The target is dihydrofolate reductase from Arcanobacterium.

Target sequence: MSTPHITHSVCPNRPLLGLIFAQGHDGAIGVHGELPWYLPEDLALFQHVTTGSDILMGRKTWDSIPARNRPLANRRNIVVTSANADNFPGAHVVRSAQEAYFNATGKIAWCIGGAGLFDMLADQADLLLITDVDLDVPDADTFAPNWHRRDFCATQVSPEHGWHTSRTGLRFRVTLYVRRGITVPDVDLGL

Starting minibinder sequence: MSEEDLTPAEKILSSPKPARSLELYQQMKAAEDDPEEFARLKEEHFEAVNDAFGGDFIYVFIYR

The two are predicted to dock like this:
Amino acid sequence: MSTPHITHSVCPNRPLLGLIFAQGHDGAIGVHGELPWYLPEDLALFQHVTTGSDILMGRKTWDSIPARNRPLANRRNIVVTSANADNFPGAHVVRSAQEAYFNATGKIAWCIGGAGLFDMLADQADLLLITDVDLDVPDADTFAPNWHRRDFCATQVSPEHGWHTSRTGLRFRVTLYVRRGITVPDVDLGL
Amino acid sequence: MSEEDLTPAEKILSSPKPARSLELYQQMKAAEDDPEEFARLKEEHFEAVNDAFGGDFIYVFIYR
Repeated sequence: MSTPHITHSVCPNRPLLGLIFAQGHDGAIGVHGELPWYLPEDLALFQHVTTGSDILMGRKTWDSIPARNRPLANRRNIVVTSANADNFPGAHVVRSAQEAYFNATGKIAWCIGGAGLFDMLADQADLLLITDVDLDVPDADTFAPNWHRRDFCATQVSPEHGWHTSRTGLRFRVTLYVRRGITVPDVDLGL
Repeated sequence: MSEEDLTPAEKILSSPKPARSLELYQQMKAAEDDPEEFARLKEEHFEAVNDAFGGDFIYVFIYR
């Protein structure tokens, strides 16, 4: 028995579900629990886009935020875990990816990771906000979710042509993908 | 150029803590041929990134 697919088009009074992540070539997102790059522009974009929204995350992603900075400010932090909720002060703790989305509010809720939660939610996503980093990561052990490009349209691209060059010298570009049949207001990328 | 001409990302990155983290990154890269200095600056840069961005997702993708 499969879990019901729940999207904005099926349940219109719920937020759009977005996934937000950065990836190198071949979908690489991590090496031994670390980001394989330093891309301050992507960190600034993440803050700008997610502030004011509910954010969905797994336990390990919550644990990766320094304790003095948890929960992430100006965003309701929803954490998926089987652990005791008392271990997550300031978070709204839920027990499944589906429960996380059912509890989300506002116009867009952003799944911020990790890889396991991305995999659980990819088929339900209405939006994908993806930063492509022009970098080979040969030692990558963590990858972006499999998502089906045919189901989405690229509706916003930054820069319009070519690549941004980071202050660190890395090239990157940002694309908002929207699932076909979903109407979305423009997302201010802040770039 | 005034702050009113900056994009939201530019405003964030020009704040003191993000600007310091970038300065340390540049020093670290300039020291790549000096293993002892590189290692020291890498640690300082890592701490500066955590201070500037640690609450905002530096480790979002670290674990499965």

Nothing here rests on measurement; every structure and every effect on binding is a prediction.

The first round made Leu13→Val + Phe57→Tyr in the binder, and predicted binding stayed about the same. In helix 1, the shorter valine kept leucine's contacts with target Pro40, Glu41 and Arg167 but no longer reached Ala44. In the loop after helix 3, tyrosine kept target Gln47 while giving up Leu43 and Phe46. Binder Tyr59 picked up target Leu43, which may have compensated. Neither change was kept.

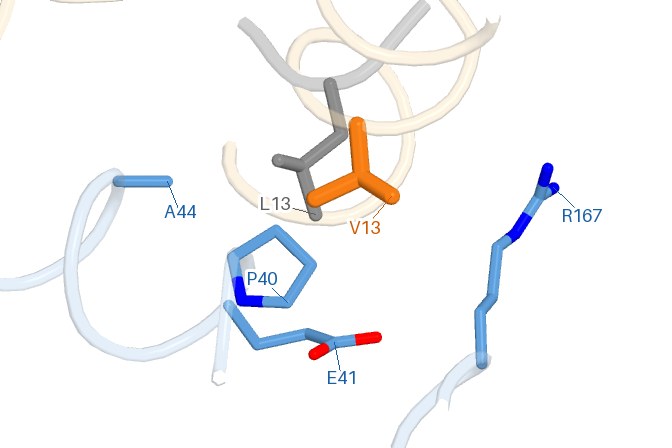
Binder Leu13→Val with target Pro40, Glu41, Ala44 and Arg167, showing the old side chain in gray, the new one in orange and target residues in blue. These views use one predicted model apiece and draw its polar contacts as dashes; only those that persist from model to model count as bonds in the text.

With Ala9→Ser + Phe53→Ile, predicted binding was far weaker than for the starting design. Ala9 in helix 1 had made a backbone hydrogen bond to target Gly190, and Phe53 in helix 3 had rested against target Leu43. The variant could not be placed reliably on the target, so its contacts could not show whether the added hydroxyl, the lost ring or both were responsible. It was dropped.

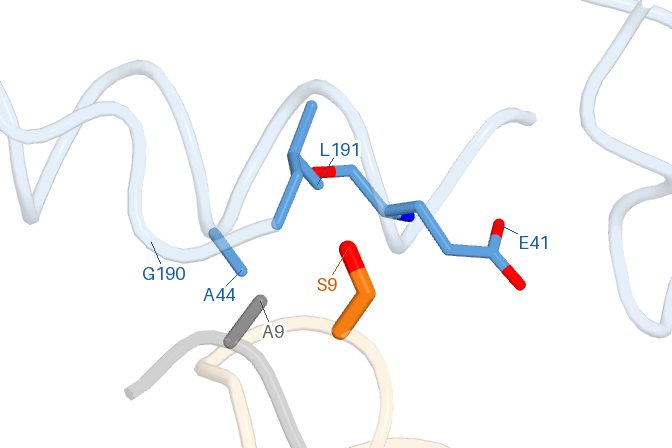
Binder Ala9→Ser with target Glu41, Ala44, Gly190 and Leu191.

Glu10→Phe + Phe57→Tyr left predicted affinity essentially unchanged. In helix 1, Glu10 had only grazed target Arg167, whereas phenylalanine lay against Glu41, Phe172 and Leu191. Binder Tyr57 again lacked the contacts with target Leu43 and Phe46, so nonpolar packing gained in one place may have been lost in another. The starting design remained the best design so far.

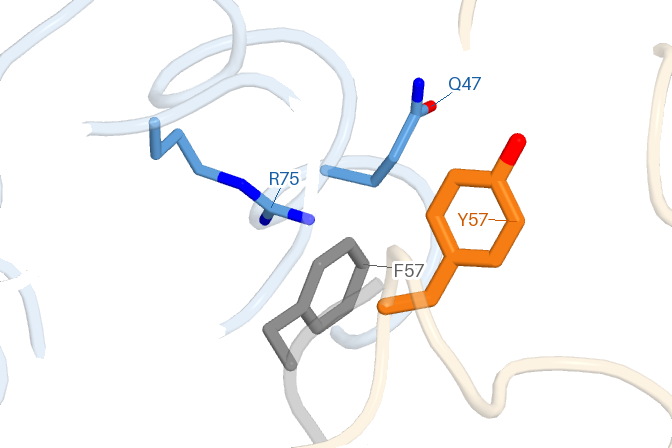
Binder Phe57→Tyr with target Gln47 and Arg75, the old binder overlaid on the new pose.

Val49→Leu + Tyr59→Ser made little difference to computed binding and was not kept. In helix 3, leucine met target Tyr38 as valine had, suggesting that either aliphatic side chain suited that ring. Loop position 59 exchanged a faint contact with target Ser64 for packing against Leu43.

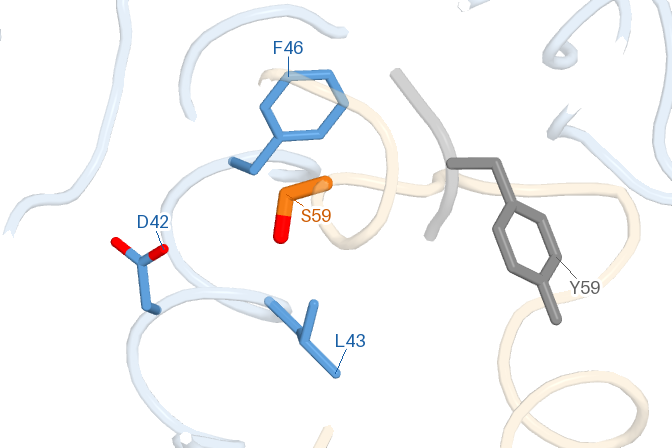
Binder Tyr59→Ser with target Asp42, Leu43 and Phe46, the old binder overlaid on the new pose.

His45→Phe + Phe46→Lys, both in helix 3, was predicted to boost binding. Position 45 stayed against target Tyr38, where a less polar ring may have packed better. Binder Phe46 had lacked a stable partner, while lysine just reached target Glu34, bringing a positive charge near an acid. Binder Tyr59 also gained contact with target Leu35. The two changes could not be credited separately, and both entered the best design so far.

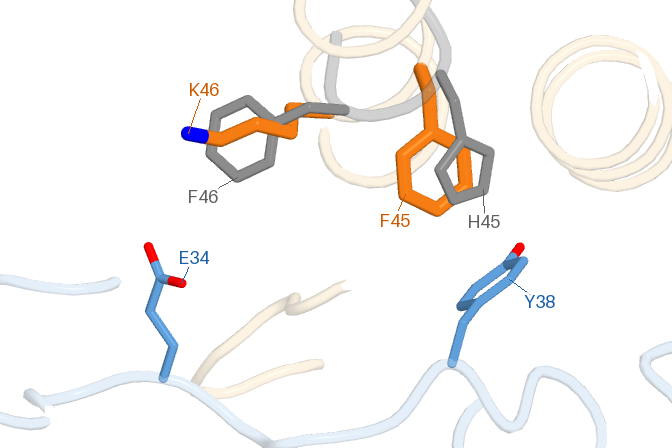
Binder His45→Phe + Phe46→Lys with target Glu34 and Tyr38.

Computed binding went down with Thr7→Leu + Pro8→Thr. Just before helix 1, Thr7 had hydrogen-bonded to the backbone of target Gly190 and touched Leu191; leucine, which has no hydroxyl, held neither. At the start of the helix, Thr8 kept proline's contact with target Gly190 but lost His48, and the binder shifted. A looser hold on the target's C-terminal end was a plausible cause, and the pair was discarded.

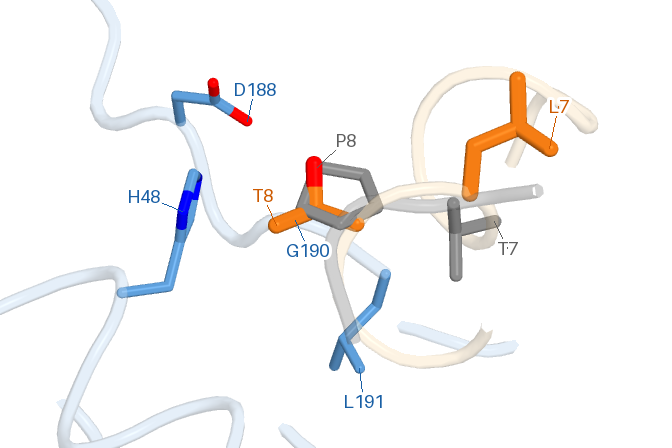
Binder Thr7→Leu + Pro8→Thr with target His48, Asp188, Gly190 and Leu191.

After Ile12→Thr + Asp56→Asn, predicted affinity was about level with the best design so far. Threonine preserved the helix 1 contact with target Ala44. In the loop, the salt bridge from Asp56 to target Arg75 became a hydrogen bond from the neutral amide, which also lay against target Phe46. Binder Tyr59 lost target Leu35. Neither change was adopted in this round.

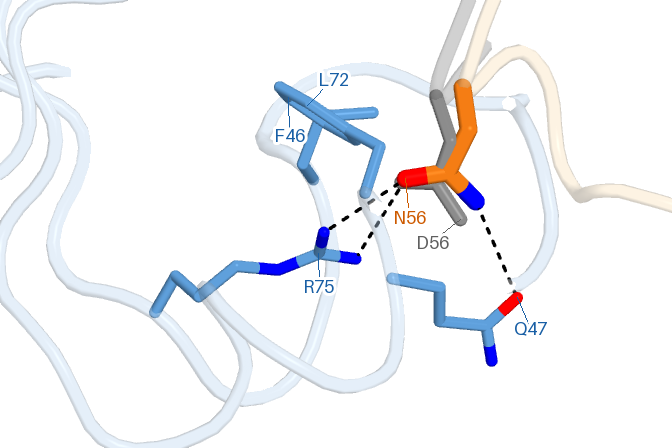
Binder Asp56→Asn with target Phe46, Gln47, Leu72 and Arg75.

Pro8→His + Lys46→Asn had no clear effect on predicted binding and was set aside. Histidine retained proline's contacts with target His48 and Gly190 and added a backbone hydrogen bond to Gly190. Asparagine lost lysine's marginal contact with target Glu34. The two effects may have been small, or may have cancelled.

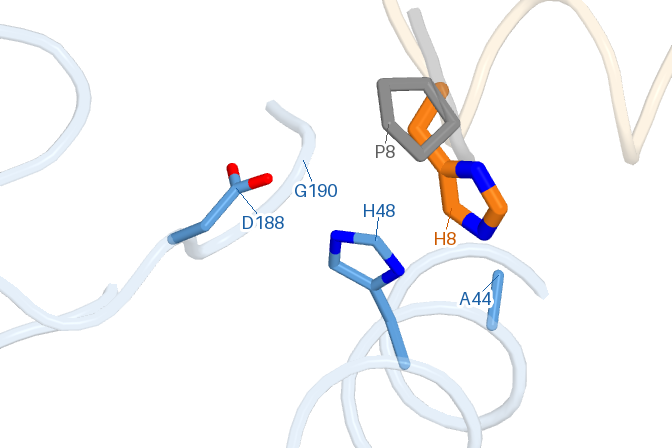
Binder Pro8→His with target Ala44, His48, Asp188 and Gly190.

Ile12→Met + Pro18→Phe gave stronger predicted binding. Methionine sat against target Ala44 as isoleucine had. In helix 2, Pro18 had made no lasting contact, but phenylalanine reached target Pro40 and Arg167, both of which offer surfaces suited to an aromatic ring. That new packing was a likely contributor, though it was not tested alone, and binder Ala9 and Ile58 also gained target Leu191 and Pro66, respectively. Both changes were carried forward.

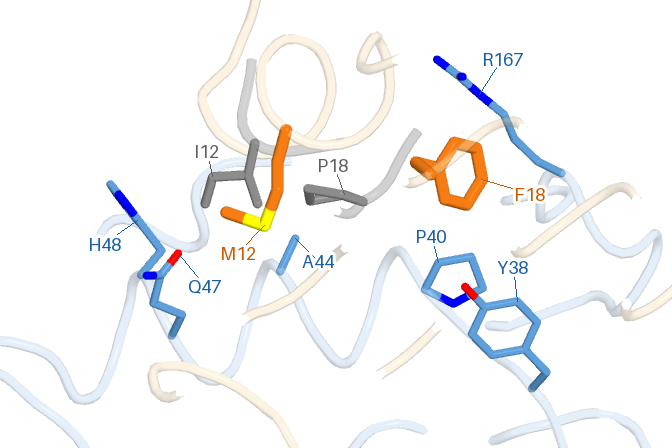
Binder Ile12→Met + Pro18→Phe with target Tyr38, Pro40, Ala44, Gln47, His48 and Arg167.

Ala9→Pro + Asp56→Glu was predicted to diminish binding and was dropped. Proline touched target Ala44, His48 and Gly190, but it has no backbone NH to donate, and alanine's hydrogen bond to Gly190 disappeared. The binder moved, and its positions 7 and 9 both lost target Leu191. The longer Glu56 kept the salt bridge to target Arg75 and the packing with Gln47, but not the hydrogen bond to Gln47. Either lost bond could have mattered.

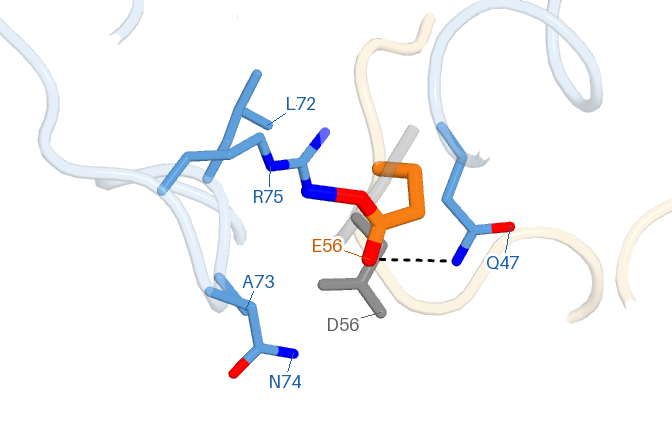
Binder Asp56→Glu with target Gln47, Leu72, Ala73, Asn74 and Arg75.

With Glu10→Ile + Gly55→Ala, predicted affinity was lower. Neither residue at binder position 10 engaged the target steadily. Loop residue Gly55 had skimmed target Asn69, Leu72, Ala73 and Arg75, and alanine formed a backbone hydrogen bond to Ala73. The contacts did not explain the decline, and the changes were not kept.

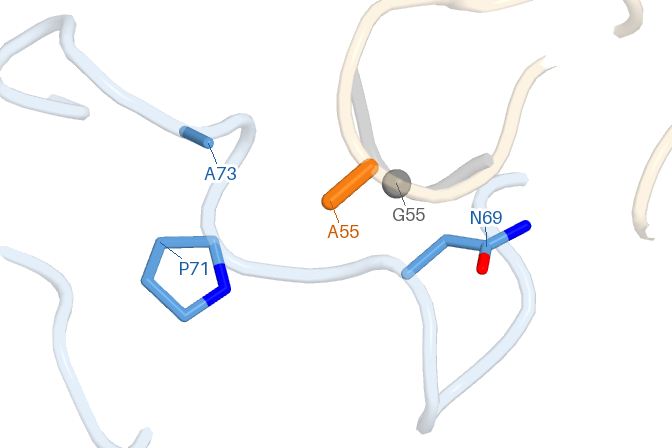
Binder Gly55→Ala with target Asn69, Pro71 and Ala73.

Computed binding held roughly steady after Lys42→Asn + Ile62→Tyr. Helix 3 lost the salt bridge from Lys42 to target Glu34, while loop position 62 had no consistent partner before or after. The pose shifted, but that salt bridge appeared dispensable. The best design so far stayed as it was.

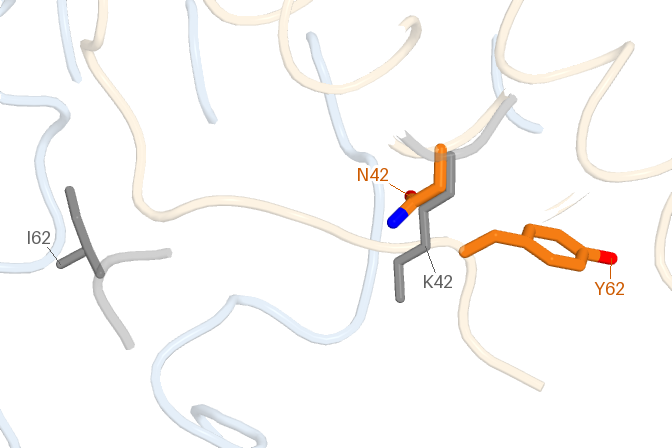
Binder Lys42→Asn + Ile62→Tyr, the old binder overlaid on the new pose, with no target residue near enough to draw.

Phe18→Lys + Phe61→His made predicted binding far weaker. Lysine lost the ring's contacts with target Pro40 and Arg167, and its charge may have been unwelcome near the arginine. In the loop, Phe61 had touched target Ser64 and bonded to it through the backbone. In a shifted pose, histidine instead lay among target Leu35, Asp42, Leu43 and Phe46, hydrogen-bonding to Asp42. Placing a polar ring in such largely nonpolar surroundings may also have been costly. Both changes were rejected.

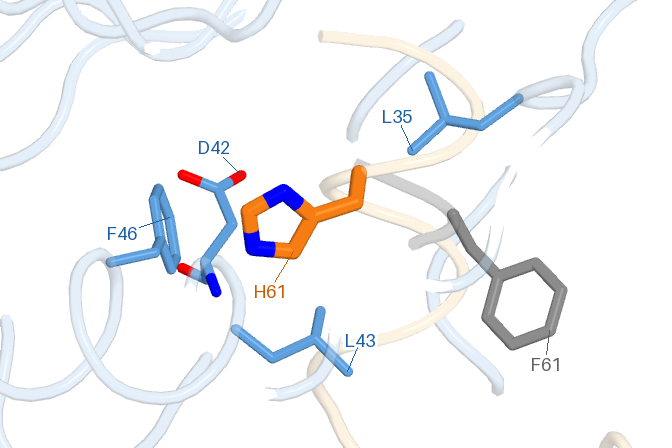
Binder Phe61→His with target Leu35, Asp42, Leu43 and Phe46, the old binder overlaid on the new pose.

The loop changes Phe57→Gln + Tyr59→His left predicted affinity much as it was and were not retained. Glutamine kept target Leu43 but lost Ala44 and Gln47, while histidine gave up target Leu35 and Leu43 for a glancing contact with Ser64. The binder repositioned and its Phe61 met target Leu35, suggesting that the loop could redistribute its packing.

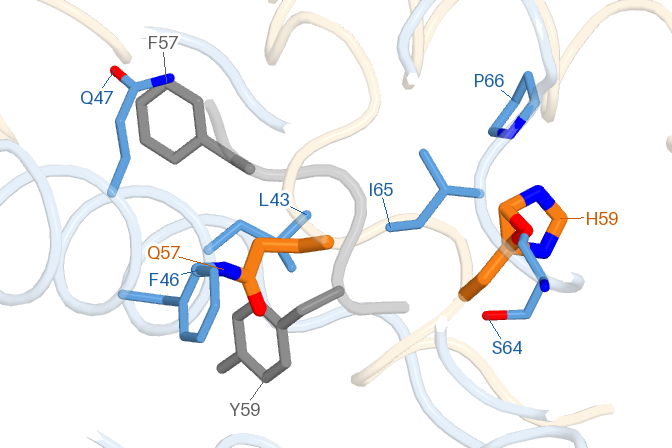
Binder Phe57→Gln + Tyr59→His with target Leu43, Phe46, Gln47, Ser64, Ile65 and Pro66, the old binder overlaid on the new pose.

With Ala52→Leu + Asp56→Asn, computed binding went up. In helix 3, leucine brushed target Tyr38, where alanine had made no stable contact. Asn56 stayed against target Gln47, replaced the salt bridge to Arg75 with a hydrogen bond, and bonded to both through its backbone. The pose shifted too: binder Met12 moved from target Ala44 to Pro40, and binder Phe53 gained Ala44. Asp56→Asn had brought no gain alongside Ile12→Thr, so the benefit may have depended on Leu52 or on the altered background. Both changes were kept.

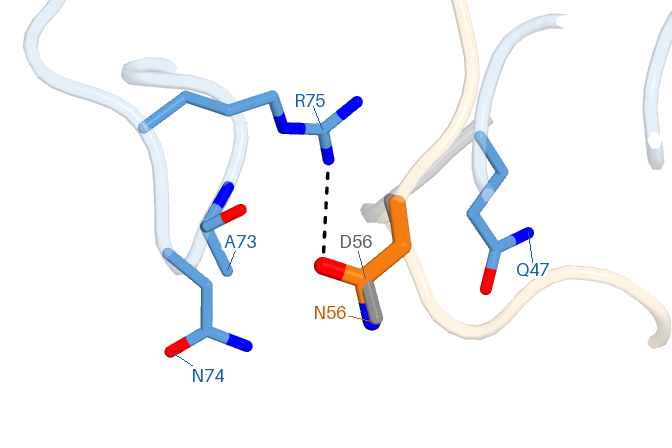
Binder Asp56→Asn with target Gln47, Ala73, Asn74 and Arg75.

Glu47→Leu + Tyr63→Leu produced no appreciable change in predicted binding and was not adopted. Helix 3 lost the salt bridge from Glu47 to target Arg68. Near the binder's end, Leu63 settled against target Pro36, whereas tyrosine had only skirted Glu34 and Leu35. Either the salt bridge contributed little or the new packing offset its loss.

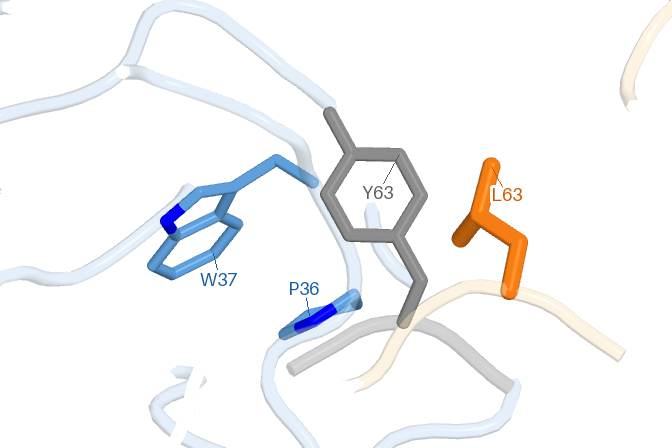
Binder Tyr63→Leu with target Pro36 and Trp37, the old binder overlaid on the new pose.

The best design overall carried Ile12→Met + Pro18→Phe + His45→Phe + Phe46→Lys + Ala52→Leu + Asp56→Asn. Its predicted affinity was far higher than that of the starting design, and its interface was modelled with confidence.

Final sequence: MSEEDLTPAEKMLSSPKFARSLELYQQMKAAEDDPEEFARLKEEFKEAVNDLFGGNFIYVFIYR

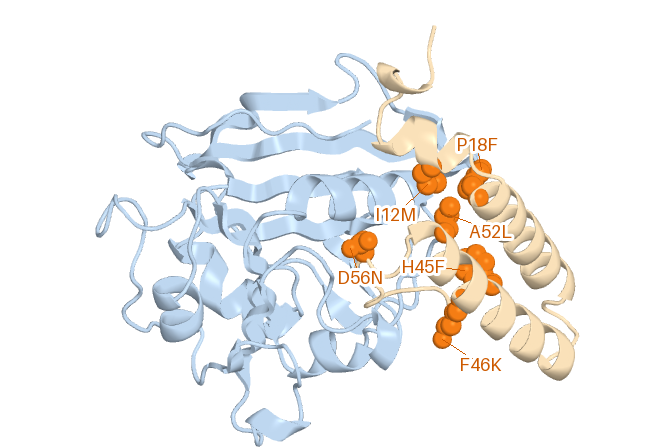
The whole final complex, with the target in pale blue, the binder in pale orange and side chains that differ from the start as orange spheres.

On this target, the predictions favored nonpolar and aromatic packing along the stretch from Tyr38 to Ala44. Binder Tyr25, Phe45 and Val49 surrounded target Tyr38, with binder Ser21 supplying a hydrogen bond. Binder Met12, Leu13 and Phe18 together covered target Pro40, Glu41 and Arg167, and binder Phe53 covered target Leu43 and Ala44. The favored binder had rings at positions 18, 45 and 53 and leucine at 52, with some latitude in size at 12, 13 and 49.

The predictions also favored polar anchors around that core. At target Gly190 and Leu191, this meant threonine at binder position 7 and alanine, with its free backbone NH, at 9. At target Gln47 and Arg75, it meant a short hydrogen-bonding residue at binder position 56, asparagine in the best design. Further along the loop, nonpolar binder Ile58 and Phe61 met target Phe46 and Leu35. Salt bridges to target Glu34 and Arg68 seemed individually expendable, and the rings at binder positions 57 and 59 appeared replaceable.

The binder changes that the predictions disfavored most were Ala9→Ser + Phe53→Ile and Phe18→Lys + Phe61→His, followed by Thr7→Leu + Pro8→Thr, Ala9→Pro + Asp56→Glu and Glu10→Ile + Gly55→Ala. Each was tried only as a pair, so the caution applies to the combination rather than to either change alone.